# Side-chain changes in an antibody Fv against a phage tail protein

The target is a phage tail protein from Enterobacterales: MNIYFYSASMNQFYPTVLLDAYRANGVLPDDIKPVDDDMALEFLGVPPEGMKRVVGSNGLPTWGMAN

The starting Fv, with heavy (HC) and light (LC) chains each numbered sequentially: VH: EVQLVESGGGLVQPGGSLRLSCAASGFTSLSSKTNWVRQAPGKGLEWVGEILTTSEISTTHYAESVKGRFTISRDDSKNSLYLQMNSLKTEDTAVYYCARLYYELPPETGRFISKLPWGQGTTVTVSS VL: DIVMTQTPLSLSVTPGQPASISCKSSQSLLFDDGNTFLNWVLQKPGQSPQRLIYEASNRDSGVPDRFSGSGSGTDFTLKISRVEAEDVGVYYCMQTLLPATFGQGTKLEIK

Modelled complex:
């Protein structure tokens, strides 16, 4: 089930229901990928202490050091 | 304004089938996510399923309680959605609403948040 | 699924007095853009449900300012500063981060 897309270039999620609106307004990245709902919920949630959401080597979100 | 009107409710025996319709009129949004929500007599609201359609995507999702028995479909030429209900049980007795529950734009786009309509409901009674 | 839990399930209020309804979600409803996918819906007697509050705290058009929503993350509150007779009905919190789920509902009555 894919209620979100993810853009690696922006490190941001995009609600699927709004994709056409984002595209019409010129704000939709061209690298969006569908993501599992469980992945979206994990990486939209509170990061582990000392971490932040970063782009993984596979182009999907992962946790990295917040600096 | 977008308006939603449900129809097709009625009395049906357990194990039977019924098809509900949701006719949309007025403004058609850039994307469409329409939900079926039901309310058993004297009970709260229960999400049944959704259809999400964009220019590139068309998907459906269902509550576990109806999976395999209910199917949502659309007919763009009639601007209508359907809920096909098979293998009906007495527990499916409810008022069925079609509704748009989500239509939010990011605040940075400057777009207004339009009202999200619910239909008036159509009653399904499953009893012998 | 995201579980939504409302308290109380029933509320009886003297006209002119305040009312408060709590809603808790099993997971955070905060999205990347700062939006919180929490809505409050009112179903008045004999009517279809209608949204009152979106994004946790924003009133829909036509909703009186005596209604206010607050909260973030997983804990949310709907307050009515002075209850009026027209406020009777059942109030639901609803999340839309995933396929929608509703709280059990809070029935508001005038005593």
């Amino acid at each position: 089930m894919n209620i979100y897309f993810y853009s690696a270039s922006m490190n941001q999620f995009y609600p699927t229901v709004l994709l056409d609106a984002y595209r019409a307004n010129g704000v939709l990245p061209d690298d969006i990928k569908p993501v599992d709902d469980d992945m979206a919920l994990e990486f939209l949630g509170v990061p582990p202490e000392g971490m932040k959401r970063v782009v993984g080597s596979n182009g999907l979100p992962t946790w990295g050091m917040a600096n | 304004e977008v308006q939603l009107v449900e129809s097709g409710g009625g009395l049906v025996q357990p194990g039977g089938s019924l098809r509900l319709s949701c006719a949309a009129s007025g403004f058609t949004s850039l994307s469409s996510k329409t939900n079926w929500v039901r309310q058993a007599p004297g009970k709260g609201l229960e999400w049944v399923g959704e259809i999400l359609t964009t220019s590139e995507i068309s998907t459906t999702h269902y509550a576990e309680s109806v999976k395999g028995r209910f199917t949502i479909s659309r007919d763009d030429s009639k601007n209508s959605l359907y809920l096909q209900m098979n293998s009906l049980k007495t527990e499916d007795t409810a008022v069925y609403y079609c509704a748009r529950l989500y239509y939010e734009l990011p605040p940075e786009t400057g777009r207004f948040i339009s009202k999200l309509p619910w239909g008036q409901g159509t009653t399904v009674t499953v009893s012998s | 699924d995201i579980v939504m839990t409302q308290t109380p399930l029933s509320l009886s209020v003297t006209p002119g007095q305040p009312a408060s309804i709590s809603c808790k979600s099993s997971q955070s409803l905060l999205f990347d853009d700062g939006n919180t996918f929490l809505n409050w819906v009112l179903q008045k007697p004999g009517q279809s449900p209608q949204r009152l509050i979106y994004e946790a705290s924003n009133r829909d058009s036509g909703v009186p300012d005596r209604f206010s929503g607050s909260g973030s993350g997983t804990d949310f509150t709907l307050k009515i500063s002075r209850v009026e007779a027209e406020d009777v009905g059942v109030y639901y919190c609803m999340q839309t981060l995933l396929p929608a789920t509703f709280g059990q509902g809070t029935k508001l009555e005038i005593k």

All structures and binding outcomes here are computed, and none has been measured.

## LC Phe31Ile

LC Phe31Ile, placed in the starting design, is predicted to be unfavorable to binding. In CDR-L1, Phe31 rests against the target's Tyr4, Phe13, Pro15 and Leu44, whereas the isoleucine variant cannot be placed reliably on the target. A smaller, branched side chain probably cannot cover this hydrophobic patch as a flat ring does. The starting design remains the current lead.

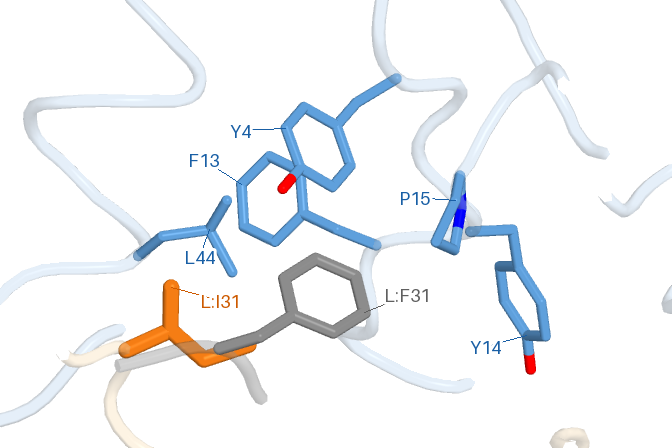
LC Phe31Ile, with the old side chain gray, the new one orange, and target Tyr4, Phe13, Tyr14, Pro15 and Leu44 blue. Dashes in these pictures mark polar contacts in a single prediction; the description keeps to bonds found in a majority of the models.

## LC Leu97Val

The LC Leu97Val variant is expected to lose affinity. Leu97, in CDR-L3, hydrogen-bonds through its backbone to target Tyr4, and with valine the binding mode becomes uncertain. Valine has the same backbone atoms, but branching so close to them may disturb the loop's fit.

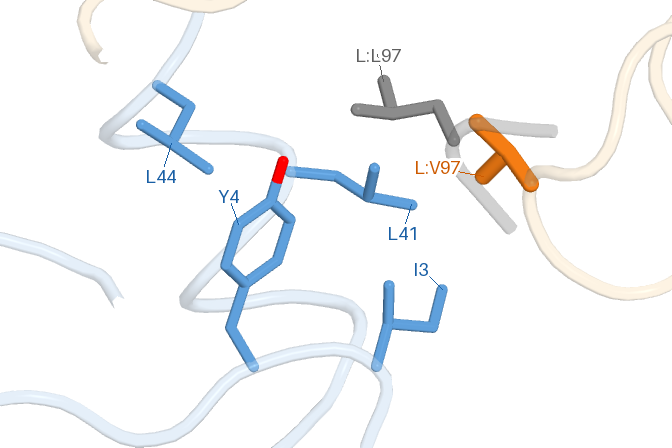
LC Leu97Val beside target Ile3, Tyr4, Leu41 and Leu44.

## LC Leu98Asn

Following LC Leu98Asn, the complex shows impaired predicted binding. This CDR-L3 leucine lies against target Leu41, and the variant yields no trustworthy complex. A polar amide is probably a poor partner for a hydrocarbon side chain.

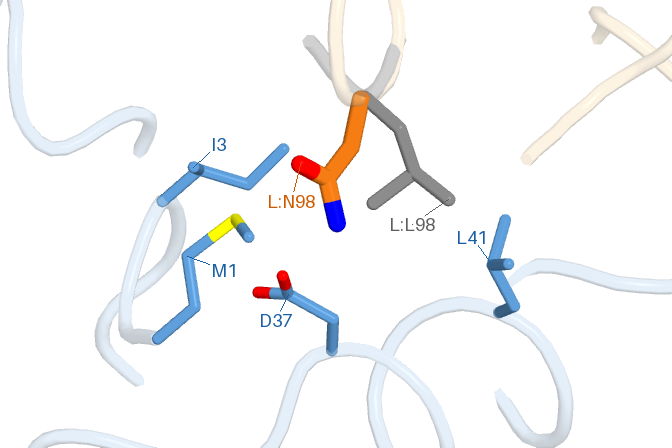
LC Leu98Asn overlaid on the earlier design's pose, near target Met1, Ile3, Asp37 and Leu41.

## HC Glu104Val

With HC Glu104Val, the binder is predicted to hold the target less tightly. Glu104 in CDR-H3 only grazes target Leu18, yet valine leaves the binder's placement in doubt. So slight a contact does not explain the loss.

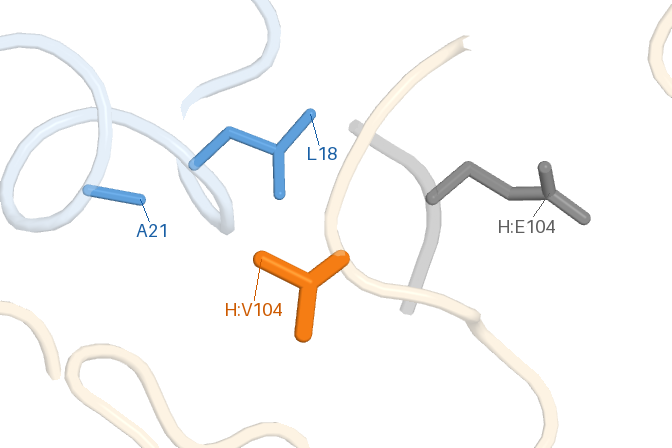
HC Glu104Val overlaid on the earlier design's pose, near target Leu18 and Ala21.

## LC Leu98Met

In the prediction, LC Leu98Met seems favorable to binding. Methionine keeps leucine's contact with target Leu41 and also reaches target Asp37. LC Ile2 and LC Gln27 now settle against Leu41 too, with Gln27 hydrogen-bonding to its backbone. Taken with the asparagine result, this suggests that the site suits a nonpolar side chain and rewards extra reach and flexibility. The variant becomes the current lead.

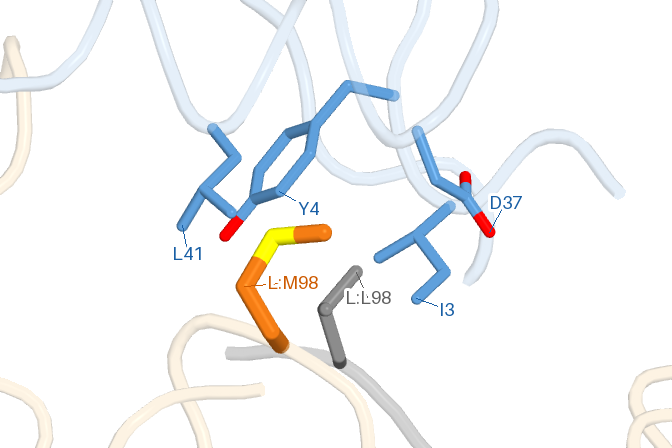
LC Leu98Met among target Ile3, Tyr4, Asp37 and Leu41.

## HC Ser55Gly

The HC Ser55Gly variant is expected to have lower affinity than the current lead. In CDR-H2, Ser55 hydrogen-bonds to target Asp20 through both backbone and side chain. The glycine variant has no dependable pose, plausibly because it removes the hydroxyl and loosens the loop.

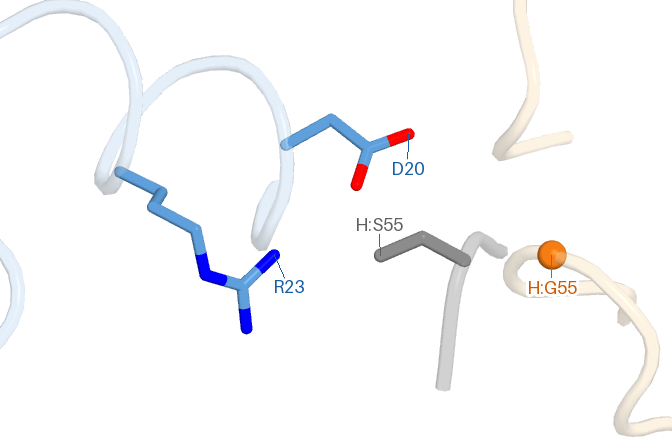
HC Ser55Gly beside target Asp20 and Arg23.

## LC Pro99Arg

Following LC Pro99Arg, modelled binding improves greatly. Proline in CDR-L3 sits against target Ile3, which arginine merely brushes, and HC Tyr102 loses its contacts with target Val17 and Leu18. These contacts do not account for the gain, although removing proline's ring may let the loop relax. The change joins LC Leu98Met in the current lead.

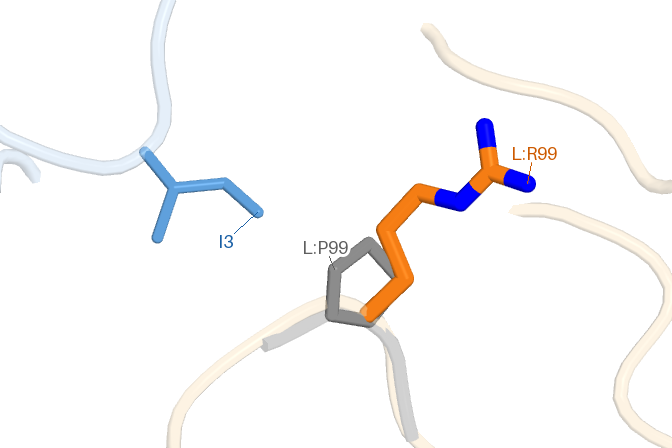
LC Pro99Arg next to target Ile3.

## HC Tyr103Lys

With HC Tyr103Lys, the binder is predicted to bind far less tightly. In the current lead, this CDR-H3 tyrosine covers Val17 and Leu18 on a target helix, while lysine gives no convincing arrangement of the complex. Replacing a broad ring with a flexible, charged chain probably leaves those hydrophobic residues poorly covered.

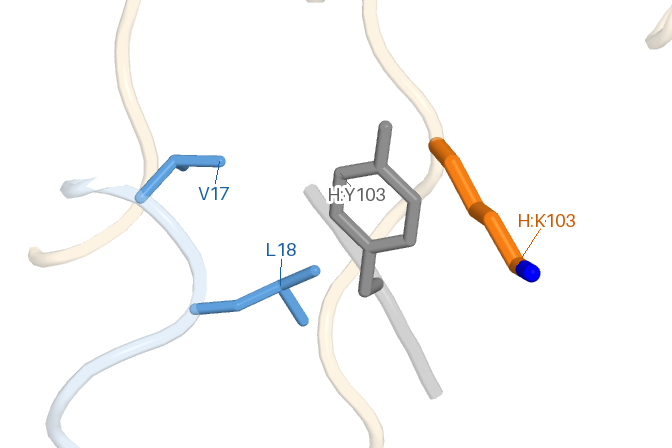
HC Tyr103Lys overlaid on the earlier design's pose, with target Val17 and Leu18.

## HC Ser32Asn

Placed in the current lead, HC Ser32Asn is computed to be strongly unfavorable to binding. Ser32 in CDR-H1 lightly touches target Val17, and asparagine makes no consistent contact. HC Tyr102 regains target Val17 and Leu18, but HC Ser31 loses a hydrogen bond to target Asp20, and HC Ile57 leaves target Phe5. The cost may therefore come from shifts in the surrounding loops.

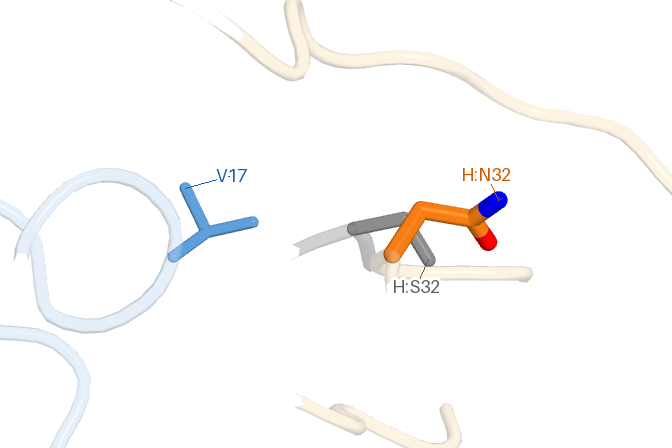
HC Ser32Asn near target Val17.

## HC Ser32Asp

The HC Ser32Asp variant is expected to keep about the affinity of the current lead. Aspartate skims target Val17 just as serine does. Because aspartate and asparagine are similar in size, bulk alone cannot explain the asparagine result. The lead keeps serine.

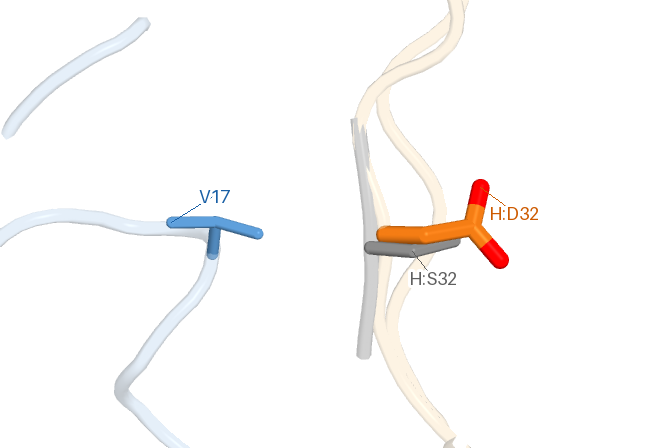
HC Ser32Asp near target Val17.

## LC Leu97Val alongside Met98 and Arg99

Following LC Leu97Val in the current lead, predicted binding is severely impaired. Leu97 now presses on target Leu44 as well as hydrogen-bonding to target Tyr4, and valine again leaves the pose unresolved. The penalty is larger than before, perhaps because there is now side-chain packing to lose too.

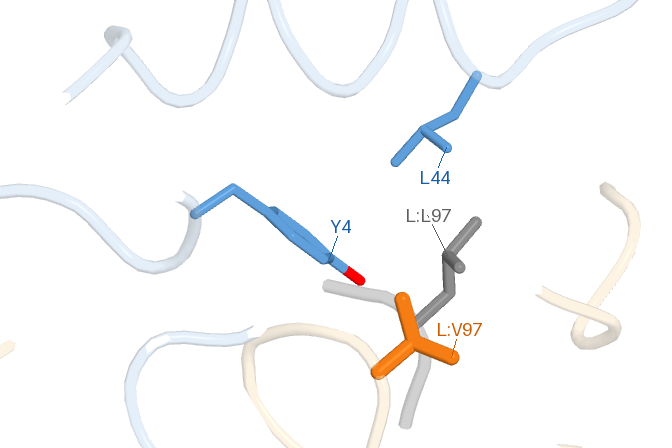
LC Leu97Val with target Tyr4 and Leu44.

## HC Ser58Glu

With HC Ser58Glu, the modelled binder appears to bind about as tightly. Neither residue makes a lasting contact from this CDR-H2 position, which probably explains why the added charge is tolerated. The change is not carried forward.

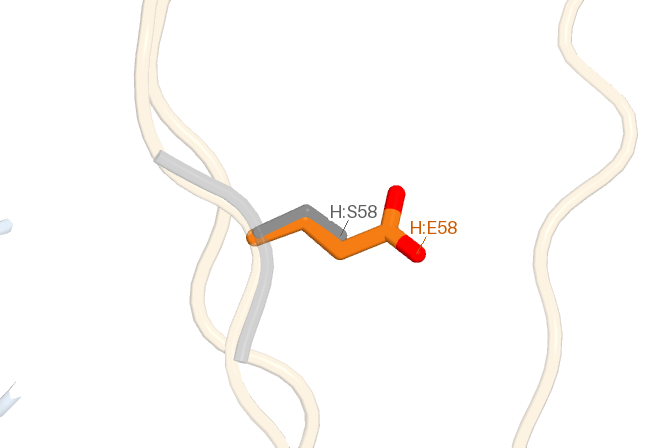
HC Ser58Glu, with no target residue close enough to draw.

## HC Pro106Asp

HC Pro106Asp is predicted to favor binding. This CDR-H3 proline lies against target Tyr22 in the starting design, but has no stable contact in the current lead, and aspartate makes none either. The salt bridge from HC Glu56 to target Arg23 disappears, as does the contact of HC Thr59 with target Met1. The contacts thus leave the gain unexplained, though a change in loop shape is possible. This variant becomes the current lead.

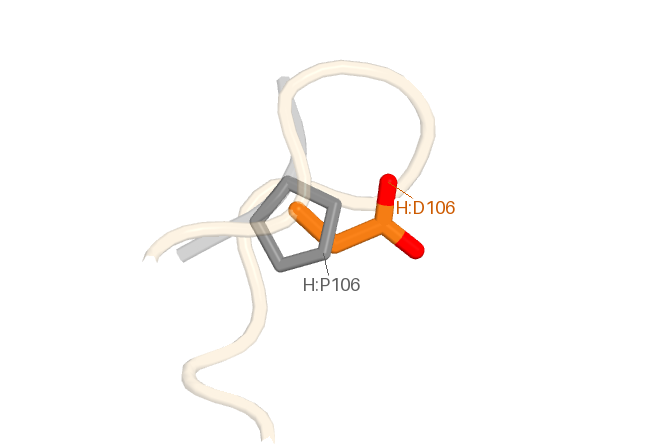
HC Pro106Asp, with no target residue near enough to show.

## HC Lys33Ile

The HC Lys33Ile variant is expected to roughly match the current lead in affinity. Lysine in CDR-H1 only brushes target Ile3 and Val17, while isoleucine fits against Val17. HC Leu52 and HC His61 also gain contact with target Ile3, and His61 hydrogen-bonds to target Asp37. More contacts need not mean better predicted binding, and the lead keeps lysine.

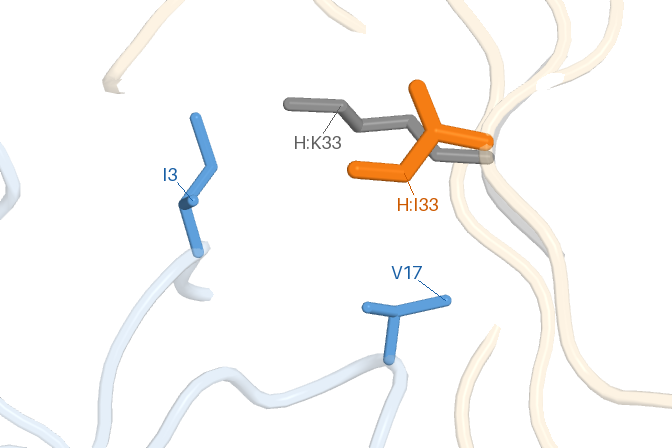
HC Lys33Ile beside target Ile3 and Val17.

## HC Phe112Val

Following HC Phe112Val, computed binding is much weaker. In CDR-H3, Phe112 spans Leu18, Ala21 and Tyr22 on the target helix. Valine holds none of them, presumably because it is too short. The salt bridge between HC Glu56 and target Arg23 returns but does not make up the loss, so phenylalanine stays.

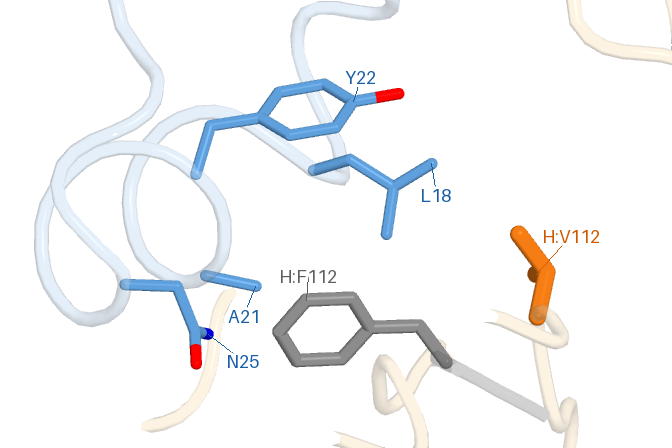
HC Phe112Val with target Leu18, Ala21, Tyr22 and Asn25.

## The final design

The best design combines LC Leu98Met + LC Pro99Arg + HC Pro106Asp and is predicted to bind far better than the start, with a confidently modelled interface.

Its sequence: VH: EVQLVESGGGLVQPGGSLRLSCAASGFTSLSSKTNWVRQAPGKGLEWVGEILTTSEISTTHYAESVKGRFTISRDDSKNSLYLQMNSLKTEDTAVYYCARLYYELDPETGRFISKLPWGQGTTVTVSS VL: DIVMTQTPLSLSVTPGQPASISCKSSQSLLFDDGNTFLNWVLQKPGQSPQRLIYEASNRDSGVPDRFSGSGSGTDFTLKISRVEAEDVGVYYCMQTLMRATFGQGTKLEIK

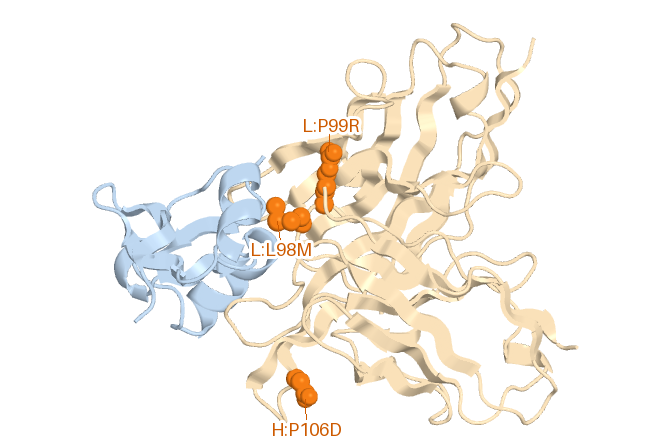
The whole final complex, with the target pale blue, the binder pale orange, and side chains that differ from the start as orange spheres.

## What this target wants from a binder

The predictions favor aromatic rings on two hydrophobic surfaces. HC Tyr103 and HC Phe112 cover the target helix at Val17, Leu18, Ala21 and Tyr22, while LC Phe31 covers target Tyr4, Phe13, Pro15 and Leu44. Near the second patch, they favor nonpolar side chains with enough reach: leucine at LC 97 for target Leu44, and methionine at LC 98 for target Tyr4, Asp37 and Leu41.

Among polar contacts, they favor serine at HC 55, which joins HC Ser31 in hydrogen-bonding to target Asp20. LC Asp32 pairs with target Arg53, though no variant tests its importance. Arginine at LC 99 and aspartate at HC 106 are preferred to proline despite making little or no contact.

The predictions argue against replacing the rings with smaller or charged side chains, and against valine at LC 97, asparagine at LC 98 and glycine at HC 55. They also disfavor asparagine at HC 32 and valine at HC 104, so even a position that scarcely meets the target may not be free to change.